Target, a bacterial ester cyclase: MTGTEVSGHDEAEALKSVVRRNTEQVQGQGDFALFEELFADDFVDHTPQPGTTPDKAGVLVLYKRLRGAFPDFRPEIHWQTVDAGIVTTFKTYHGTHLGEFLGIAATGRVIQFETVDAMRVRDGRITDHWGVANLYSVLQQLGQLPNP

Starting antibody Fv, numbered sequentially along its heavy (HC) and light (LC) chains: VH: DVQLQESGPSLVKPSQTLSLTCSVTGDPDPYDNWSWIRKFPGNRLEYMGYVFWVGITYYNPSLKSRISITRDTSKNQYYLDLNSVTTEDTATYYCANGAGTYWGQGTLVTVSA VL: DIVLTQSPATLSVTPGNSVSLSCRASQSVEFALHWYQQKSHESPRLLIKAASIRNSGIPSRFSGSGSGTDFTLSINSVETEDFGMYFCQQNHNWLYTFGGGTKLEIK

Backbone model:
């Protein structure tokens, strides 16, 4: 970092920190007061879960579903990248299947699955989300795929 | 809150197709799975099959050649067709969600000449 | 197919006493074993999920235990409204199955 400018590294780390705090403290610890601080009021989810609204309320529903299905829910971030104000995060979700998930009654199985999300951060707030999750692996771990 | 109601004929002749509808009202979870289960005389329960929210269906192998489960998600309706019925298909038919927390009231279907 | 064998077929009990109902699986289902109650002219009611977790609204006198192949539903201090049929059910794999049931009746 030069003494006369905020480095791109510092700016990138600040953006990553917003998303990391959401992942670890909101999703992982259930800090929904922090959720209200971190998400912009005009937030848009570009990959909303079916039957949810593509807004802040829809994300809140999803986060509560995860914690309800997996009371010991723990996100593990592997890496993040930043480009053009968008933070991409590759992570593994861990949990014990003790509540309904994907319409599947609790099995007691310990599972883990990968997710990738991309979140635009502007003025310290998350404004946009894109995401995918390895749900095929979840069905496989829960024995919900017929054998050929 | 979620409510399920089975509807259809109470009497079906042998060799015909049994067709039932499950109507789901209230605020169902869009990720839920929907099952058809039947209870025979003598209190034996059998999972017939179910449909995942993405539209993939699974059928009990004992029924696979005769059963079809379809849906109309715009109406929140789920349909059971059971072909070539015999008197051994006489049962009370239920629909339920995947976790079994919501059940319909059940409908008795008698297969008789 | 995973076969669930429930015993006894009928269990007579005086209200106030405690009972245990058995469910044995033909192969391990780990913890994916659930208990239902069904009274006459009613739909099945989920009591216990994942072997030991009480469903919402189920009285604390109901409890479940076991894993693998051997499972128990316990009813502490049976009440008159508890009489009826009890079924175990597994979702360890995609082909879900029920046990044959235990009838709990007044002695």
């Amino acid at each position: 970092m030069t003494g006369t400018e905020v480095s791109g590294h510092d700016e990138a780390e600040a953006l990553k920190s917003v998303v990391r705090r959401n992942t670890e403290q909101v999703q992982g610890q259930g800090d929904f007061a922090l959720f209200e601080e971190l998400f912009a009021d005009d937030f848009v989810d570009h990959t909303p879960q079916p039957g949810t609204t593509p807004d802040k309320a829809g994300v809140l529903v999803l986060y509560k579903r995860l914690r309800g299905a997996f009371p010991d829910f723990r996100p593990e971030i592997h890496w993040q990248t930043v480009d053009a104000g968008i933070v991409t995060t590759f992570k593994t979700y861990h949990g014990t299947h003790l509540g309904e998930f994907l319409g599947i009654a609790a099995t007691g199985r310990v599972i883990q699955f990968e997710t990738v999300d991309a979140m635009r951060v502007r003025d310290g707030r998350i404004t946009d989300h894109w995401g995918v999750a390895n749900l095929y692996s979840v069905l496989q771990q829960l024995g919900q795929l017929p054998n050929p | 809150d979620v409510q399920l109601q089975e509807s259809g004929p109470s009497l079906v002749k042998p060799s015909q197709t049994l067709s039932l509808t499950c109507s789901v009202t209230g605020d169902p979870d869009p990720y839920d799975n929907w099952s058809w289960i039947r209870k025979f005389p003598g209190n034996r329960l059998e999972y017939m099959g179910y449909v995942f929210w993405v539209g993939i269906t699974y059928y009990n192998p004992s029924l696979k050649s005769r059963i079809s489960i379809t849906r109309d998600t715009s109406k929140n309706q789920y349909y059971l067709d059971l072909n070539s019925v015999t008197t051994e298909d006489t049962a009370t038919y239920y629909c339920a969600n995947g976790a079994g927390t919501y059940w319909g009231q059940g409908t008795l279907v008698t297969v008789s000449a | 197919d995973i076969v669930l064998t429930q015993s006894p077929a009928t269990l007579s009990v005086t209200p106030g006493n405690s009972v245990s109902l058995s469910c044995r699986a033909s192969q391990s289902v780990e913890f994916a074993l659930h208990w239902y109650q069904q009274k006459s002219h009613e739909s099945p009611r989920l009591l216990i999920k994942a072997a030991s977790i009480r469903n919402s609204g189920i009285p604390s006198r109901f409890s479940g235990s076991g894993s693998g192949t051997d499972f128990t539903l316990s009813i502490n201090s049976v009440e008159t409204e508890d009489f009826g049929m009890y079924f175990c059910q597994q979702n360890h794999n995609w082909l879900y199955t029920f046990g044959g049931g235990t009838k709990l009746e007044i002695k």

All structures and binding effects here are computational predictions, not experimental measurements.

Q: In step 1, what do HC tyrosine 31 to phenylalanine and HC asparagine 97 to lysine do to the complex's predicted strength?

A: They weaken it, so the starting design remains the parent sequence, the best so far. HC Tyr31 in CDR-H1 hydrogen-bonds to target Gln49 and packs against target Pro50 and Leu102, while HC Asn97 only grazes target Glu100. The variant cannot be placed reliably. Losing the hydroxyl may matter, but so may the added charge.

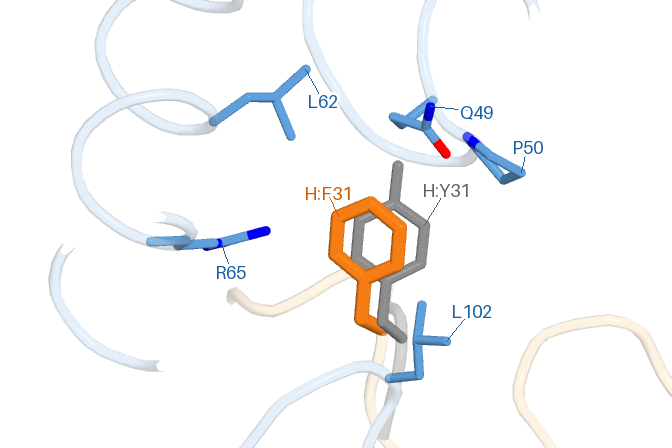
HC tyrosine 31 to phenylalanine, with the old side chain gray, the new one orange, and target residues including Gln49, Pro50 and Leu102 blue. Dashes in these pictures mark polar contacts in a single prediction; some don't hold up in repeat predictions, and the text doesn't count them.

Q: In step 2, do HC isoleucine 56 to leucine and LC glutamate 30 to glycine give better predicted affinity than the parent sequence has?

A: No, poorer affinity, and the binding position becomes uncertain. HC Ile56 has no stable target contact, whereas LC Glu30 in CDR-L1 forms a salt bridge with target Arg109. Glycine cannot supply that charge, making it the likelier cause.

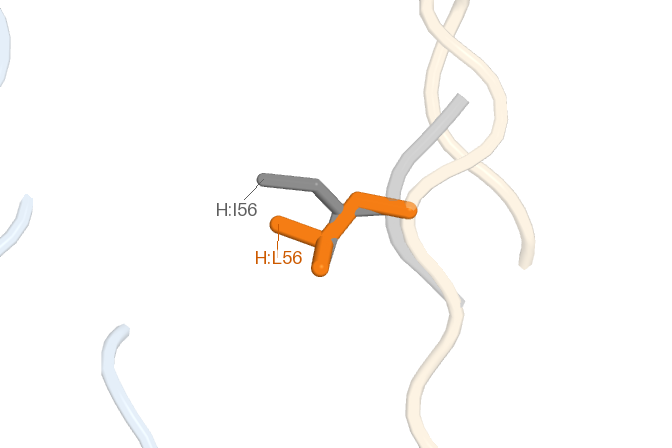
HC isoleucine 56 to leucine, overlaid on the earlier pose, with no target residue close enough to draw.

Q: Step 3 combines HC tyrosine 50 to aspartate, HC phenylalanine 52 to leucine, LC alanine 50 to leucine and LC asparagine 93 to arginine. Is this variant predicted to bind less well?

A: Yes, far less well, with no dependable pose. HC Phe52 covers target Ile104 and Leu139, and LC Ala50 fits against target Ala106; the other sites barely reach the target. Shrinking one hydrophobic contact while crowding another could spoil the fit, though the substitutions cannot be judged separately.

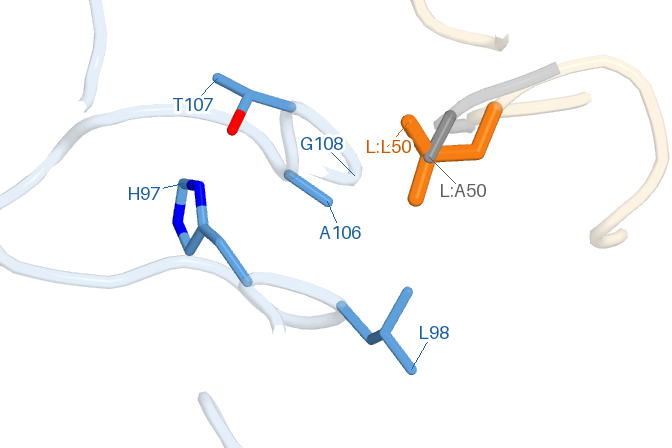
LC alanine 50 to leucine, near target Leu98, Ala106 and Thr107.

Q: In step 4, is LC asparagine 91 to leucine likely to make the binder stickier?

A: No, likely much less sticky. LC Asn91 in CDR-L3 hydrogen-bonds to the backbone of target Ala105, and its own backbone bonds to target Gln144. Leucine is similar in size but has no polar side chain, which probably leaves the target backbone unsatisfied. This substitution alone makes the pose unreliable.

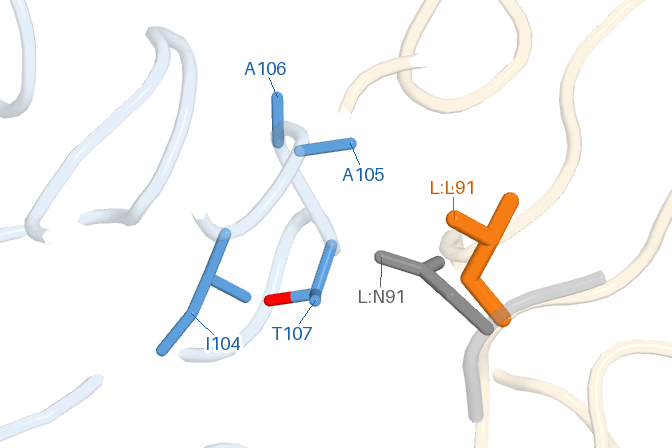
LC asparagine 91 to leucine, beside target Ile104 through Thr107.

Q: Step 5 is LC tryptophan 94 to methionine. Before it goes on an order sheet, is it expected to hurt binding?

A: Yes, predicted binding suffers greatly, and no clear pose emerges. LC Trp94 in CDR-L3 lies against target Gln144, Leu145 and Pro146, with a backbone hydrogen bond to target Gly143. Methionine is also hydrophobic, but a flexible chain apparently cannot replace the broad, rigid ring.

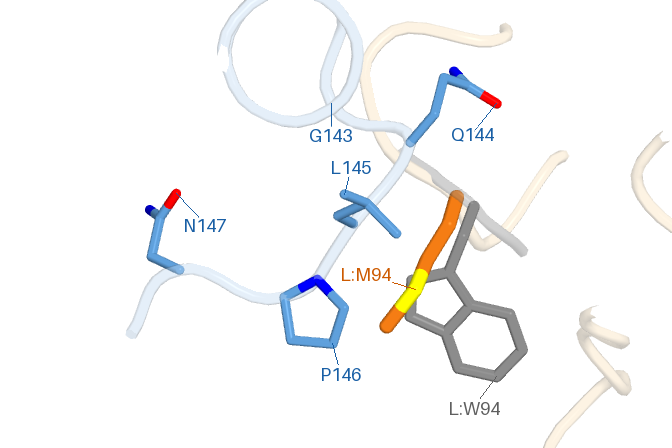
LC tryptophan 94 to methionine, beside target Gly143 through Asn147.

Q: In step 6, what do HC tyrosine 31 to glutamate and HC tyrosine 58 to asparagine do to the modelled complex?

A: They strengthen it, and both enter the parent sequence. HC Glu31 gives up tyrosine's contacts with target Gln49, Leu102 and Gly103, but stays against target Pro50 and gains a salt bridge with target Arg65. HC Asn58 in CDR-H2 keeps the hydrogen bond to target Gln144's backbone and the packing on target Pro146. The new charge pairing may help, although neither substitution is tested alone.

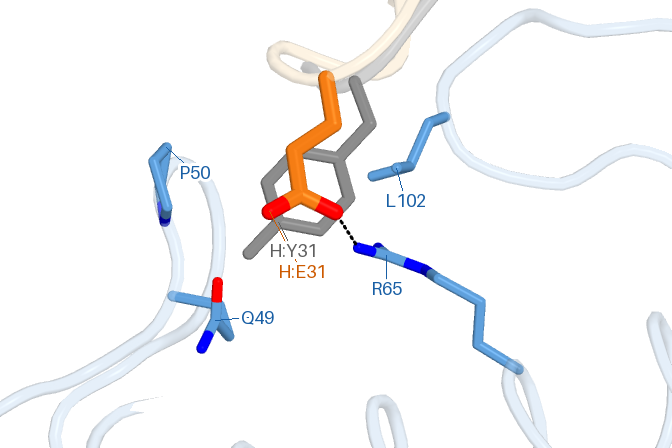
HC tyrosine 31 to glutamate, with target Gln49, Pro50, Arg65 and Leu102.

Q: In step 7, do HC asparagine 33 to proline, HC asparagine 97 to glutamate, LC alanine 32 to methionine and LC asparagine 91 to glycine improve predicted affinity?

A: No, affinity is far poorer, and the placement is doubtful. HC Asn33 hydrogen-bonds to the backbone of target Leu102 and Gly103, and LC Asn91 to that of target Ala105. Neither new side chain can do this. Methionine may also crowd target Thr107, and glutamate may repel target Glu100.

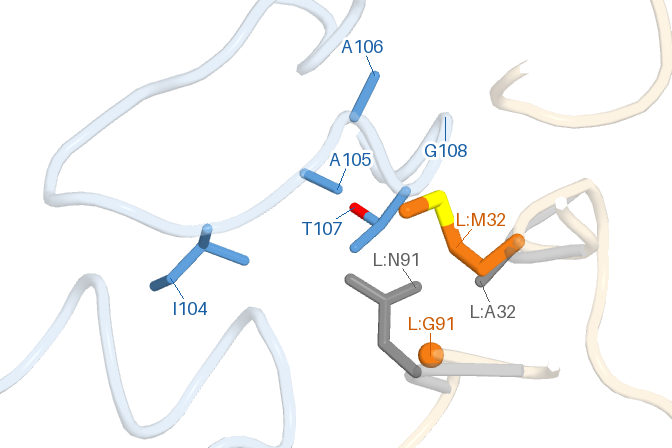
LC asparagine 91 to glycine and LC alanine 32 to methionine, overlaid on the earlier pose beside target Ile104 through Gly108.

Q: In step 8, is the LC leucine 95 to asparagine variant predicted to bind less well than the parent sequence?

A: No, about as well, and the substitution is not kept. Although the position is in CDR-L3, neither residue makes lasting target contact, which probably explains the tolerance.

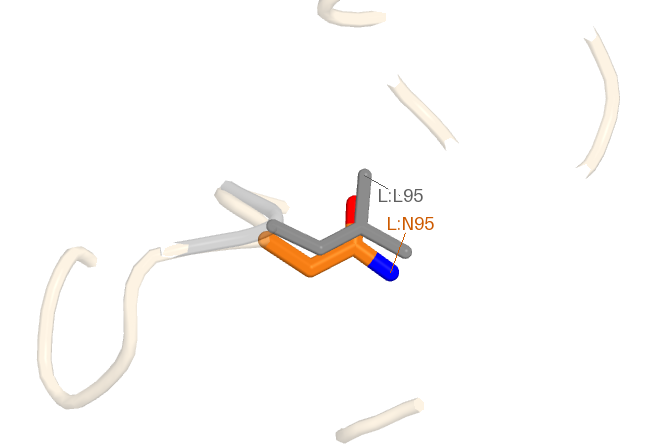
LC leucine 95 to asparagine, with no target residue near enough to show.

Q: In step 9, is HC aspartate 32 to lysine likely to make the binder stickier?

A: Yes, likely stickier, and it joins the parent sequence. HC Asp32 in CDR-H1 puts a negative charge near target Glu100. Lysine packs against that glutamate instead, and LC Ile53 regains a contact with target Leu98 lost in step 6. No salt bridge appears, so relief of repulsion is a plausible explanation.

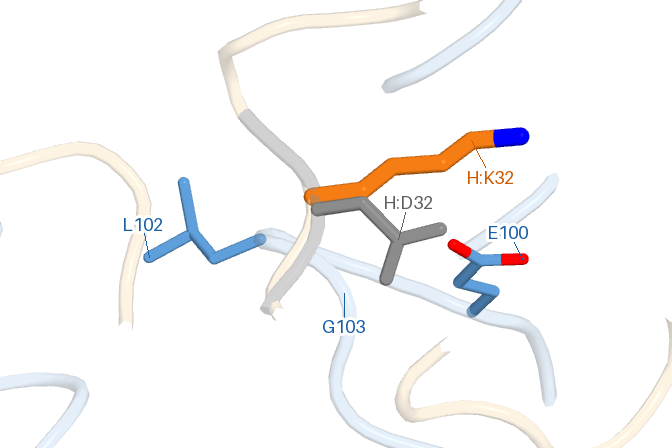
HC aspartate 32 to lysine, with target Glu100, Leu102 and Gly103.

Q: Step 10 brings HC tyrosine 50 to tryptophan, LC glutamate 30 to aspartate, LC histidine 34 to serine and LC tyrosine 96 to glutamate. Would ordering these be expected to cost binding?

A: Yes, predicted binding suffers badly, and the pose is unresolved. LC Tyr96 both packs on and hydrogen-bonds to target Gln144, and glutamate lacks its ring. The shorter LC Asp30 might also struggle to reach target Arg109. The other sites touch the target only lightly, but cannot be cleared of blame.

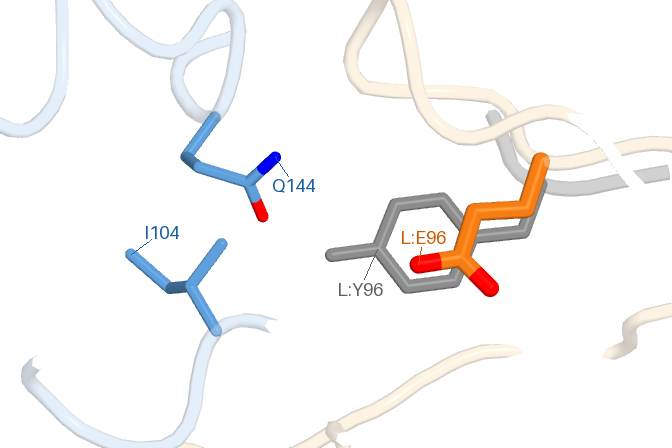
LC tyrosine 96 to glutamate, with target Ile104 and Gln144.

Q: In step 11, what do HC aspartate 29 to leucine, LC alanine 32 to leucine, LC isoleucine 53 to leucine and LC tyrosine 96 to asparagine do to predicted binding strength?

A: They weaken it greatly, leaving no trustworthy arrangement. Leucine cannot form HC Asp29's salt bridge with target Arg65, and asparagine lacks LC Tyr96's ring against target Gln144. The LC leucines may also fit poorly against target Thr107 and Leu98. Any of these could contribute.

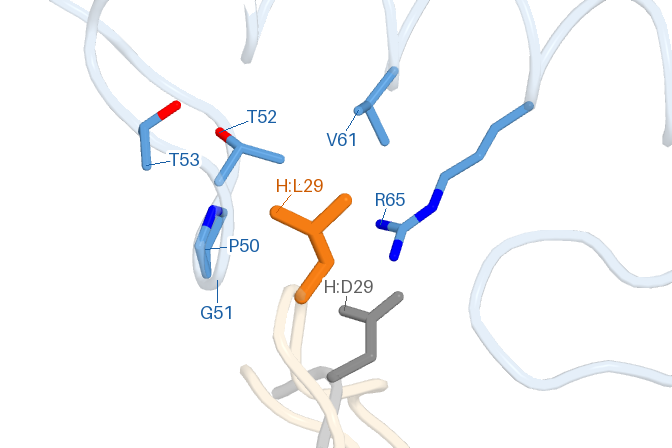
HC aspartate 29 to leucine, near target Pro50, Gly51 and Arg65.

Q: In step 12, does LC serine 52 to threonine give better predicted affinity than the parent sequence has?

A: Yes, better affinity, so it is carried forward. Neither residue at this CDR-L2 position steadily touches the target, and the contacts do not explain the gain.

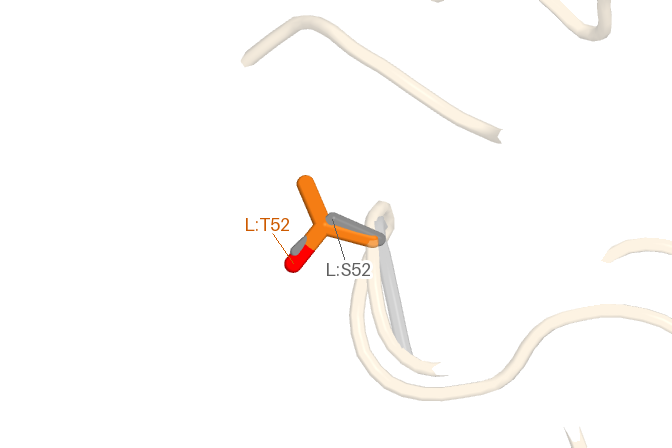
LC serine 52 to threonine, with no target residue in drawing range.

Q: Step 13 combines HC proline 30 to glutamate, HC glutamate 31 to aspartate, LC phenylalanine 31 to tryptophan and LC asparagine 91 to histidine. Is this variant predicted to bind less well?

A: Yes, much less well, without a convincing pose. HC Pro30 packs on target Pro50 and Gly51, a fit glutamate may not reproduce. Histidine is polar, but may be the wrong shape for LC Asn91's bond to target Ala105. LC Phe31 only brushes the target, as now does HC Glu31, whose salt bridge has not persisted.

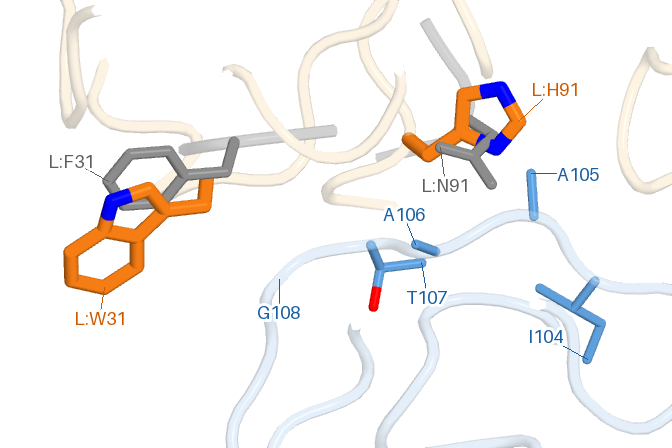
LC asparagine 91 to histidine and LC phenylalanine 31 to tryptophan, beside target Ile104 through Gly108.

Q: In step 14, are HC threonine 101 to glutamate and LC phenylalanine 31 to lysine likely to make the binder stickier?

A: No, binding is likely unchanged, and the parent sequence stays. LC Lys31 skims target Thr107 and Gly108 just as phenylalanine does. HC Glu101 in CDR-H3 brings a like charge near target Glu100, where threonine has no steady contact. The effects may be small or may cancel.

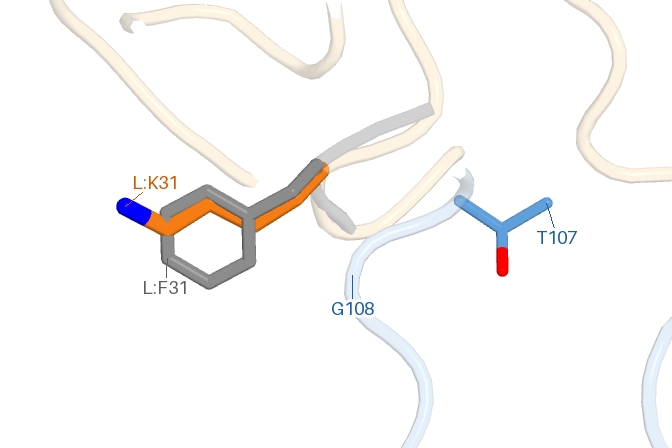
LC phenylalanine 31 to lysine, with target Thr107 and Gly108.

Q: Step 15 is HC phenylalanine 52 to histidine, LC phenylalanine 31 to arginine, LC alanine 32 to aspartate and LC alanine 50 to glycine. Before anyone orders it, is it expected to hurt binding?

A: Yes, predicted binding drops sharply, and the variant has no well-defined pose. HC Phe52 here packs on target Leu139 and Gln144, and histidine is less hydrophobic. Aspartate puts charge where LC Ala32 meets target Thr107, while glycine removes the methyl against target Ala106. These seem likelier causes than the peripheral arginine.

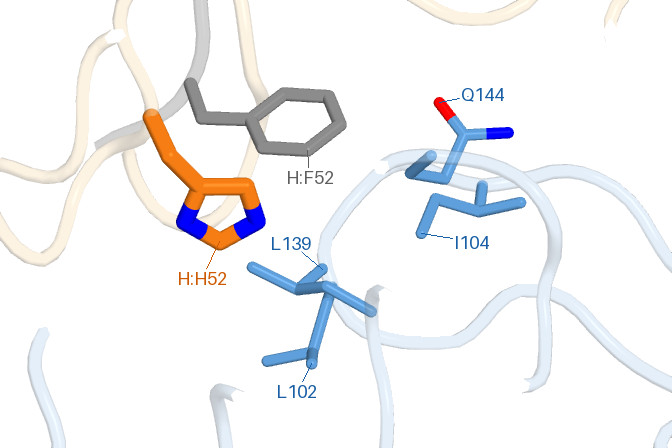
HC phenylalanine 52 to histidine, with target Leu102, Ile104, Leu139 and Gln144.

Q: In step 16, what do HC glutamate 31 to tryptophan, HC lysine 32 to phenylalanine, HC valine 54 to phenylalanine and LC phenylalanine 31 to lysine do to the complex's predicted strength?

A: They strengthen it, and all are kept. Where glutamate barely reaches, HC Trp31 packs against target Gln49, Pro50, Arg65, Phe101 and Leu102, and hydrogen-bonds to the backbone of target Pro50 and Gly103. HC Phe32 rests on target Glu100, which lysine no longer holds steadily. HC Phe54 reaches target Leu139, which valine does not. LC Lys31 remains marginal, and HC Trp53 loses contact with target Leu135. The added aromatic packing probably drives the gain, though no single ring can be credited.

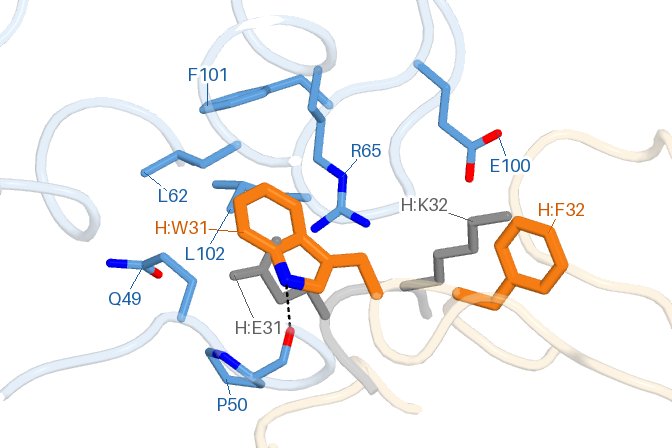
HC glutamate 31 to tryptophan and HC lysine 32 to phenylalanine, near target Pro50, Arg65 and Glu100 through Leu102.

The step 16 design is the best overall, with a confidently modelled interface and far better predicted binding than the start. It carries HC Trp31, Phe32, Phe54 and Asn58, plus LC Lys31 and Thr52.

Final sequence: VH: DVQLQESGPSLVKPSQTLSLTCSVTGDPDPWFNWSWIRKFPGNRLEYMGYVFWFGITNYNPSLKSRISITRDTSKNQYYLDLNSVTTEDTATYYCANGAGTYWGQGTLVTVSA VL: DIVLTQSPATLSVTPGNSVSLSCRASQSVEKALHWYQQKSHESPRLLIKAATIRNSGIPSRFSGSGSGTDFTLSINSVETEDFGMYFCQQNHNWLYTFGGGTKLEIK

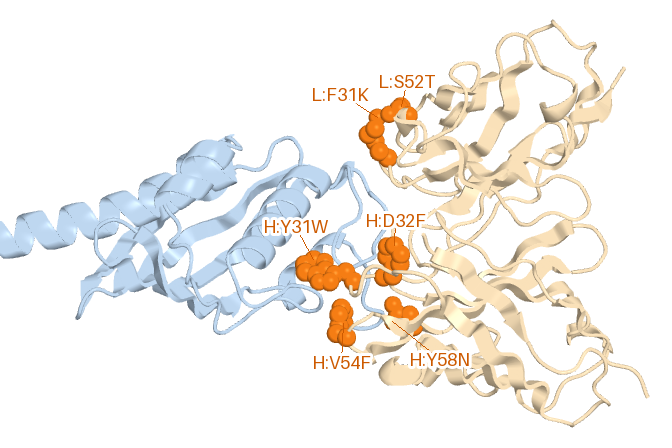
The final complex, with the target pale blue, the binder pale orange, and side chains that differ from the start as orange spheres.

The predictions favor a binder that grips the target's Glu100 to Thr107 loop through its backbone, using asparagines at HC 33 and LC 91, with small alanines at LC 32 and 50 alongside. They favor aromatic surfaces too: LC Trp94 and Tyr96 around target Gln144, HC Phe52 and Phe54 on target Leu139, and HC Trp31 between target Pro50 and Leu102. Acidic HC Asp29 and LC Glu30 pair with target Arg65 and Arg109.

The clearest changes to avoid, each tested alone, are leucine at LC 91, methionine at LC 94 and aspartate at HC 32, where lysine or phenylalanine instead appears to suit target Glu100. Removing the salt bridges or resizing the close-fitting alanines also looks unfavorable, although that evidence comes only from combined substitutions.